# Designing a minibinder against a bacterial aromatic ring hydroxylase

Target, a bacterial aromatic ring hydroxylase: MTTGTITDERVREALRTVKDPELNLNIIDLGLVYDVEVEDGNVHIAMTLTSPGCPAGPLILNDIHKTLRPLEGVKDVDVEIVWEPYWTPEKIDPKVRAMLGF

Starting minibinder: QISIKNFDPFFEYYIDFFSEYFGYEEYKKILEQLDDDFLRLMRREFKRELKRLREDDELYEKVEEFLERMDEVLRRRQ

Predicted complex (target, then binder):
Amino acid sequence: MTTGTITDERVREALRTVKDPELNLNIIDLGLVYDVEVEDGNVHIAMTLTSPGCPAGPLILNDIHKTLRPLEGVKDVDVEIVWEPYWTPEKIDPKVRAMLGF
Amino acid sequence: QISIKNFDPFFEYYIDFFSEYFGYEEYKKILEQLDDDFLRLMRREFKRELKRLREDDELYEKVEEFLERMDEVLRRRQ
Repeated sequence: MTTGTITDERVREALRTVKDPELNLNIIDLGLVYDVEVEDGNVHIAMTLTSPGCPAGPLILNDIHKTLRPLEGVKDVDVEIVWEPYWTPEKIDPKVRAMLGF
Repeated sequence: QISIKNFDPFFEYYIDFFSEYFGYEEYKKILEQLDDDFLRLMRREFKRELKRLREDDELYEKVEEFLERMDEVLRRRQ
């Protein structure tokens, strides 16, 4: 067991506990997380928000920090907000969309 | 340590949208939910953006107000 080696898979698992409070769906299922890279405990996340003026943005970013910082092996967490491509409801996980009737 | 990149578009739209549509009470509630470490990070980023703004920019006074609210929240948590 490589304790102390955080992986992108472990980070994604943890991010499934981070929800958009407006939509009440986690940010992975919403399709907000575009990429996760982990190198020597340094976590890089490329993600977007449902819109540039999303009032929940600070709360989501705060939750990411709170969720990832205590994980074993995590050193720094860098979140890059990207605006291209823009988020659309079609980015929601297909299984989740089916369950919600989309 | 957490950092945020490409904050400029989020910052401009967030300040304008939040101040016009949600009012003081709503953004105060959001600020009060942030933990201290993240609130201090956000304050640092907003201060950095304030230095880039001209004093006659429409956003300048809005950013100053937002920073004052962040400072108020941090003071009450002492």

All structures and binding effects below were computed, not measured, and would need confirming by experiment.

## Trial 1

With leucine in place of Phe11 and arginine in place of Tyr13, the takeaway was that predicted binding held steady. Neither residue at binder position 11 made a lasting target contact. Arg13 lay against the target's Pro52 as tyrosine had, so a long aliphatic stem could apparently stand in for the ring. The starting design remained the running best.

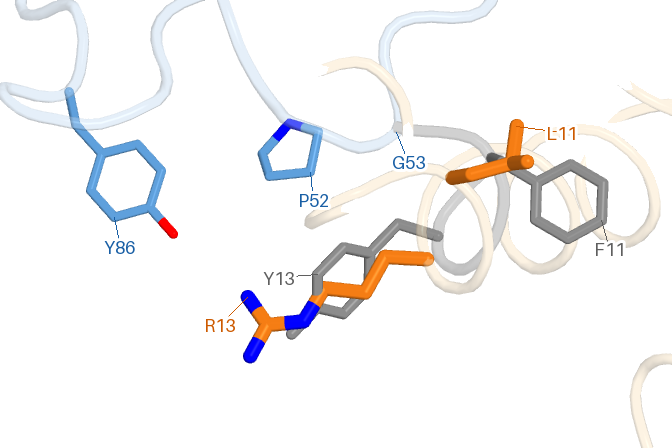
Arginine for Tyr13 and leucine for Phe11 near target Pro52, Gly53 and Tyr86, with old side chains gray, new ones orange and target residues blue. The close-ups each come from a single predicted structure, whose polar contacts are dashed; the text follows the consensus of the predictions, so the two can differ.

## Trial 2

Per the model, phenylalanine in place of Ile2, arginine in place of Lys5 and glutamine in place of Pro9 moved binding upward. In the binder's strand, Ile2 had touched only target His65, whereas the larger Phe2 also reached Ile64, Val77 and Val79. Arg5 kept lysine's salt bridge to target Asp78, added one to Glu80 and hydrogen-bonded to His44, as suits a broad guanidinium group. Gln9 gave up proline's contact with target Trp83. No replacement could be credited alone, and all three were carried forward.

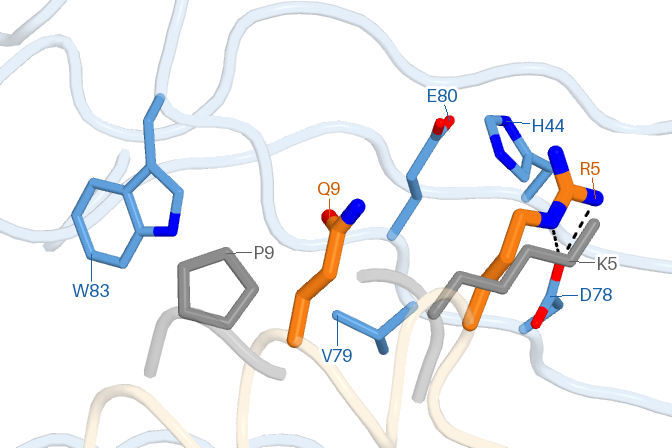
Arginine for Lys5 and glutamine for Pro9, with target His44, Asp78, Glu80 and Trp83.

## Trial 3

Phenylalanine in place of Tyr14 was predicted to preserve affinity. This first-helix residue lost its hydrogen bond to the backbone of target Pro55, but the ring still covered Pro55 and Pro58 and also met Cys54. The ring therefore seemed more important than the hydroxyl. Tyr14 was retained.

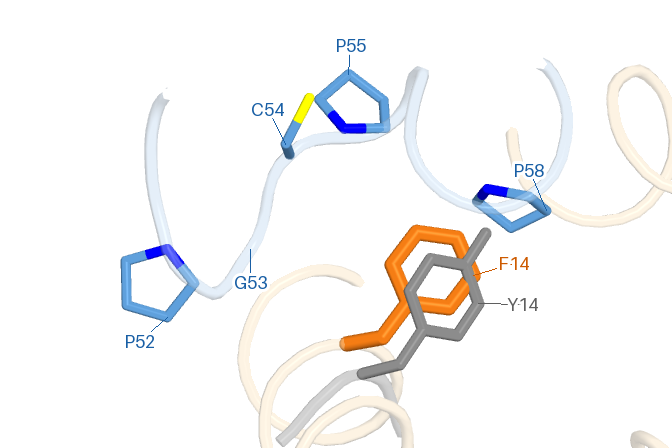
Phenylalanine for Tyr14, with target Cys54, Pro55 and Pro58.

## Trial 4

With isoleucine in place of Arg5 and serine in place of Phe10, predicted binding went down. Ile5 only grazed target Val77, forfeiting the bonds to His44, Asp78, Val79 and Glu80. Ser10 exchanged packing against target Leu61 for a hydrogen bond to the Val79 backbone. Losing either the charge or the hydrophobic bulk could have been responsible, and neither replacement was kept.

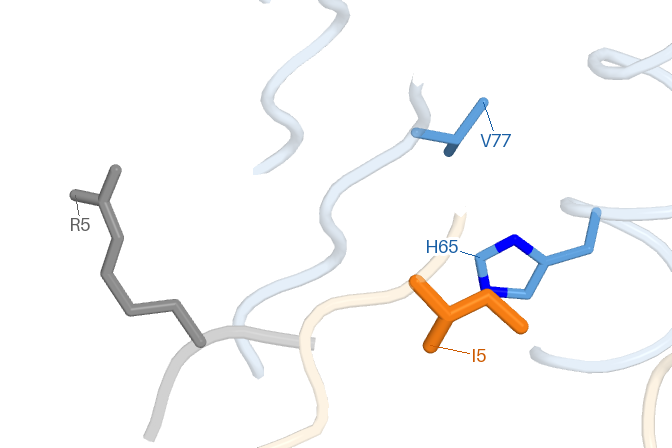
Isoleucine for Arg5 near target His65 and Val77, with the old binder laid onto the new pose.

## Trial 5

Carrying glutamine in place of Asn6, lysine in place of Asp37 and glutamate in place of Met42, the binder was predicted to fall far short of the running best. No reliable bound arrangement emerged, leaving only the old contacts as clues. Asn6 had bonded to the backbone of target Ile81, Asp37 had paired with target Arg69, and Met42 had brushed target Pro58. Lys37 may have been repelled by the arginine, and Glu42 may have brought charge to a nonpolar surface. The variant was discarded.

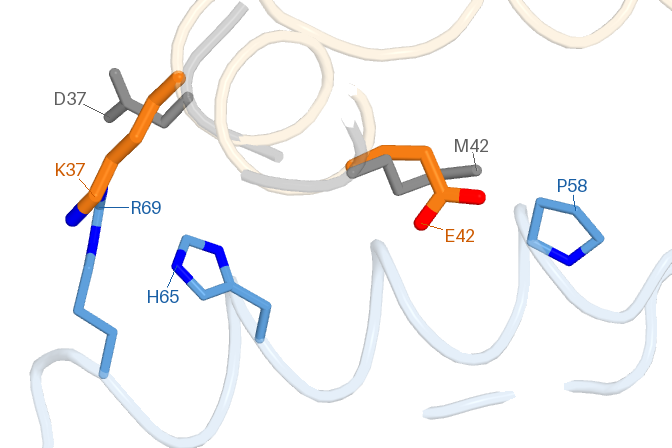
Glutamate for Met42 and lysine for Asp37, laid onto the earlier pose near target Pro58, His65 and Arg69.

## Trial 6

Arginine in place of Tyr13, with phenylalanine in place of Met42, increased predicted affinity over the running best. Arg13 preserved tyrosine's contacts with target Pro52 and Trp83. In the third helix, Phe42 rested against target Pro58, which methionine had scarcely reached, and aromatic faces pack well on proline rings. The neutral result in trial 1 pointed toward Phe42 as the cause, although it was never tested alone. Both replacements entered the running best.

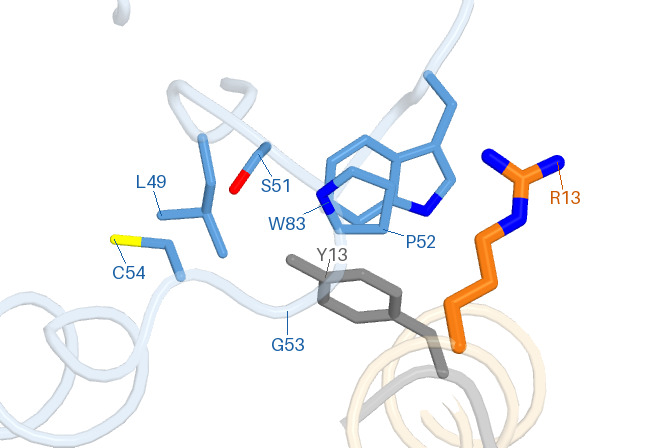
Arginine for Tyr13, with target Pro52, Trp83 and neighboring residues.

## Trial 7

For tyrosine in place of Gln1 and tryptophan in place of Leu34, the takeaway was that predicted binding deteriorated sharply. The binder could not be placed with confidence. Gln1 had bonded through its backbone to target Lys75, Asp76 and Val77, while Leu34 had nestled against Pro58, Leu59 and Asn62 of the target helix. Tryptophan may have been too bulky there, but Tyr1 could not be cleared of blame. Both were dropped.

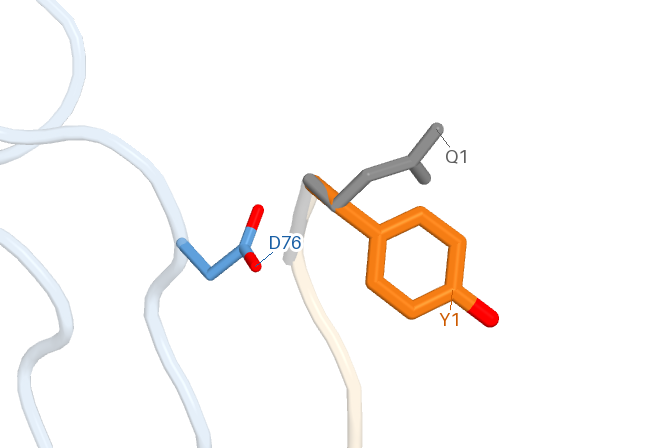
Tyrosine for Gln1, with target Asp76.

## Trial 8

Per the model, lysine in place of Arg5, arginine in place of Tyr14 and aspartate in place of Phe17 moved binding downward. Lys5 kept the salt bridge to target Asp78 but lost the one to Glu80 and the bond to His44. Tyr14 had covered target Gly53 and Pro58, and Phe17 had covered Gly53; Arg14 made only glancing contact, and Asp17 none that persisted. Charged groups were probably poor substitutes for rings on this largely nonpolar surface. The running best stood.

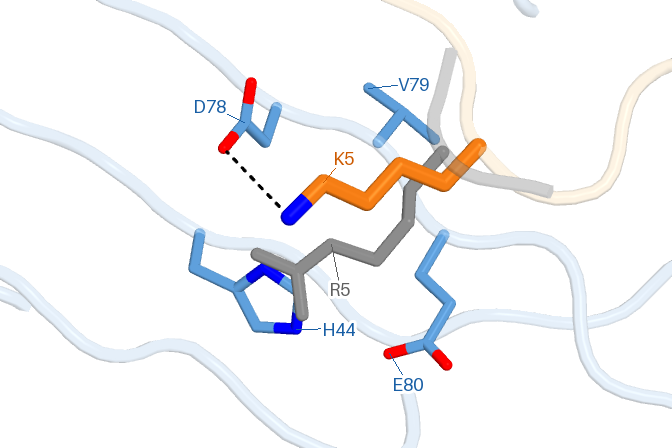
Lysine for Arg5, with target His44, Asp78, Val79 and Glu80.

## Trial 9

The variant with asparagine in place of Gln1 and alanine in place of Tyr14 was predicted to lower affinity. Asn1 maintained backbone pairing with target Lys75 and Val77, though the bond to Asp76 disappeared. Ala14 was too short to reach target Gly53 or Pro58, which seemed the likelier cause. Neither replacement was adopted.

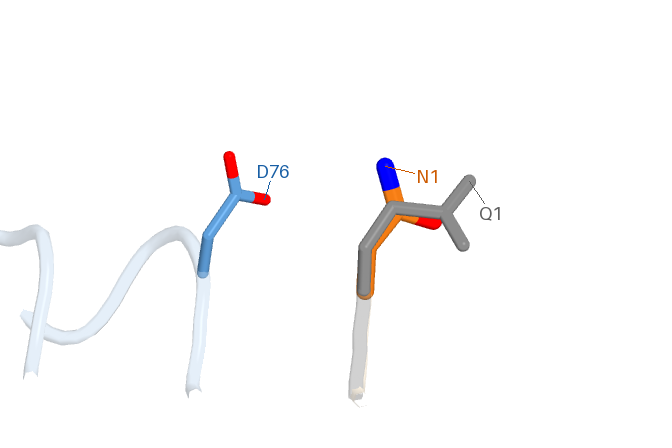
Asparagine for Gln1, with target Asp76.

## Trial 10

With proline in place of Phe22, predicted binding went up. Phe22, in the loop after the binder's first helix, had touched target Pro55, whereas Pro22 had no stable target contact. Elsewhere, binder Tyr14 regained packing and a hydrogen bond at Pro55, and Phe10 reached target Pro58, while Phe18 slipped off Pro55. Proline may have stiffened the loop and reseated the helices, but the contacts alone did not explain the gain. Pro22 was carried forward.

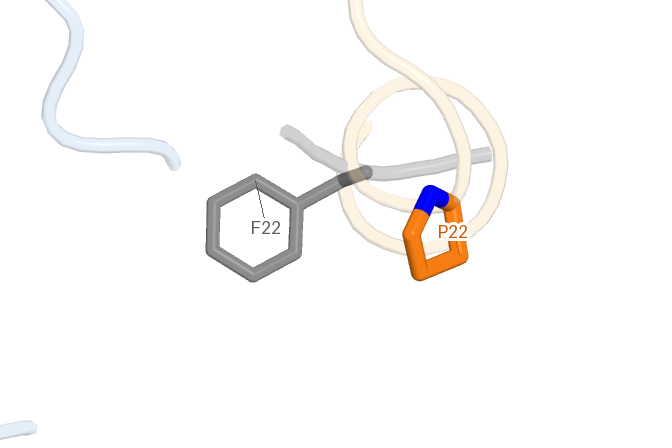
Proline for Phe22, with the old binder laid onto the new pose and no target residue close enough to draw.

## Trial 11

Given methionine in place of Phe10, serine in place of Tyr27 and methionine in place of Phe38, the binder was predicted to underperform the running best by a wide margin. Met10 touched target Leu61 instead of Pro58 and Ile81, and Met38 also left Pro58. Ser27 lost tyrosine's packing on target Pro55 and its bond to the Gly53 backbone. Stripping rings from both prolines plausibly did the damage, and the variant was set aside.

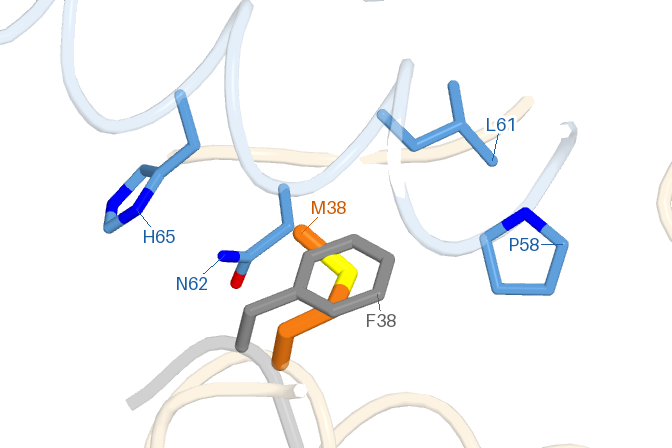
Methionine for Phe38, with target Pro58, Leu61, Asn62 and His65.

## Trial 12

Tyrosine in place of Gln9, with tryptophan in place of Glu26, greatly decreased predicted affinity. Tyr9 packed against target Trp83, which glutamine had only skimmed. Trp26 kept contact with target Pro55 and removed a like charge near target Glu22. Both looked favorable, yet binder Arg13 lost Trp83 and Tyr14 lost its bond to Pro55. The new rings may have displaced their neighbors, though the size of the drop remained unexplained. Neither was kept.

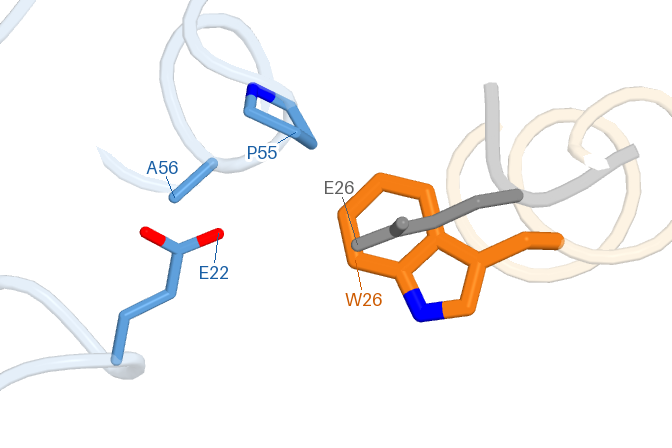
Tryptophan for Glu26, with target Glu22, Pro55 and Ala56.

## Trial 13

For alanine in place of Ser3, leucine in place of Ile4 and alanine in place of Leu34, the takeaway was a steep decline in predicted binding. Ala3 preserved the strand pairing, and Leu4 packed more fully on target Leu61. Ala34, however, lost target Pro58 and hardly reached Leu59 or Asn62, while binder Tyr27 came away from the target. Together with trial 7, this suggested that position 34 needed a medium-sized hydrophobic residue. The running best was unchanged.

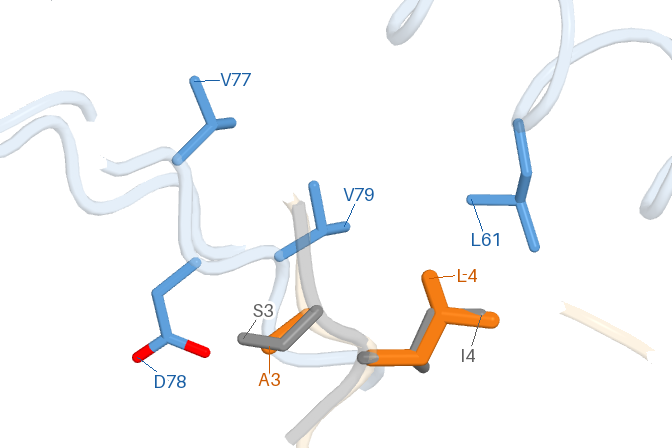
Alanine for Ser3 and leucine for Ile4, with target Leu61, Val77, Asp78 and Val79.

## Trial 14

Per the model, serine in place of Arg5, tyrosine in place of Phe17 and asparagine in place of Gln33 moved binding far downward. Ser5 hydrogen-bonded to target Asp78 but offered no salt bridge and missed His44 and Glu80. Tyr17 kept target Gly53 but lost Pro52, and the shorter Asn33 largely withdrew from target Leu59. These losses may have added up, and none of the replacements was retained.

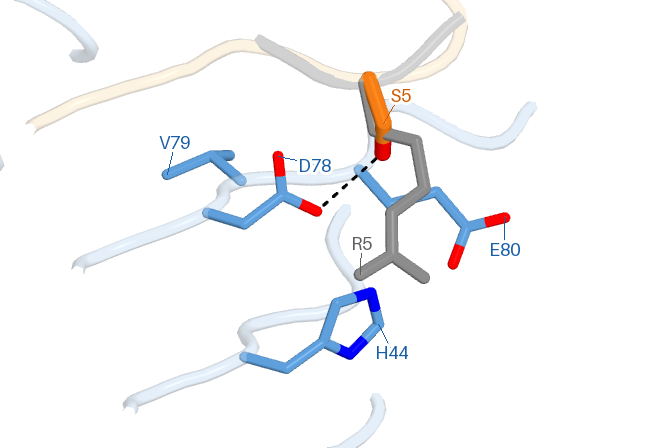
Serine for Arg5, with target His44, Asp78, Val79 and Glu80.

## Trial 15

The variant with lysine in place of Arg5, phenylalanine in place of Tyr14 and isoleucine in place of Glu26 was predicted to lower affinity substantially. Lys5 again missed target His44. Phe14 held target Pro58 but lost Pro55, which Ile26 also met more weakly than glutamate had. Because Phe14 had been tolerated in trial 3, suspicion fell on the other replacements or on the combination. The variant was discarded.

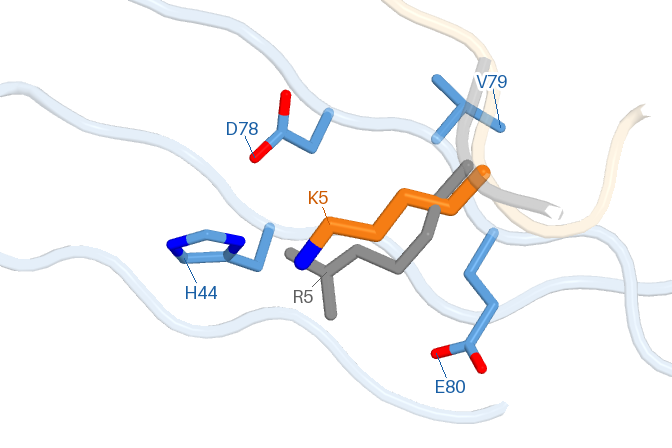
Lysine for Arg5, with target His44, Asp78, Val79 and Glu80.

## Trial 16

With glutamine in place of Ser3, predicted binding stayed put. Gln3 kept the backbone hydrogen bonds to target Val77 and Val79 and added packing against Asp78. This position apparently contributed mainly through its backbone. Ser3 was retained.

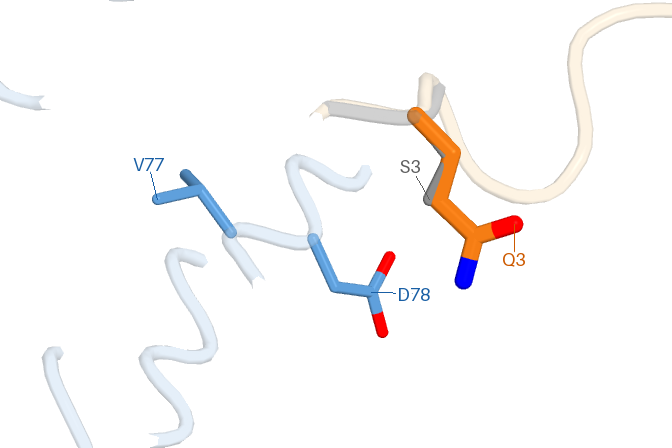
Glutamine for Ser3, with target Val77 and Asp78.

## The final design and what the target wants

The best design came from trial 10 and combined Phe2, Arg5, Gln9, Arg13, Pro22 and Phe42. It was predicted to bind far better than the starting design, with a confidently modelled interface.

Final minibinder: QFSIRNFDQFFERYIDFFSEYPGYEEYKKILEQLDDDFLRLFRREFKRELKRLREDDELYEKVEEFLERMDEVLRRRQ

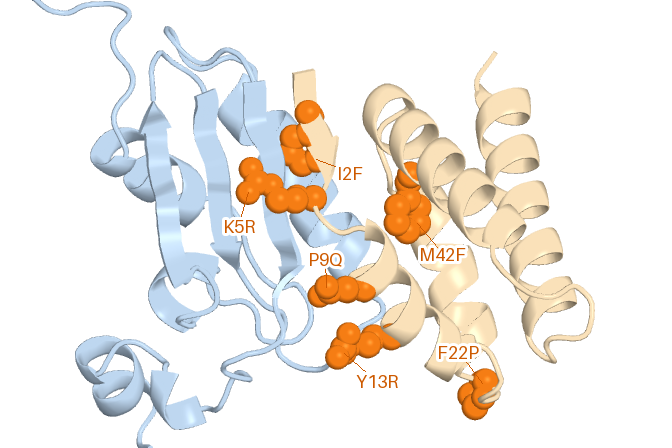
The final complex, with the target pale blue, the binder pale orange and side chains that differ from the start as orange spheres.

The predictions favored a binder whose first residues paired, backbone to backbone, with the target from Lys75 to Val79. Along this segment they favored phenylalanine at position 2 against target Ile64, His65, Val77 and Val79, and arginine at position 5 facing target His44, Asp78 and Glu80. Position 3 accepted serine or glutamine.

Over the target surface from Pro52 to Asn62, the predictions favored aromatic rings at binder positions 10, 14, 17, 27, 38 and 42, with leucine at 34. Binder Asp37 supplied a counter-charge to target Arg69, position 13 accepted tyrosine or arginine, and proline was preferred at 22 despite making no steady contact.

Changes to avoid included replacing Arg5, trading those rings for small, flexible or charged side chains, resizing Leu34, reversing the charge at 37, and placing large rings at 9 and 26. These warnings came from combined replacements, so each was an inference rather than an isolated effect.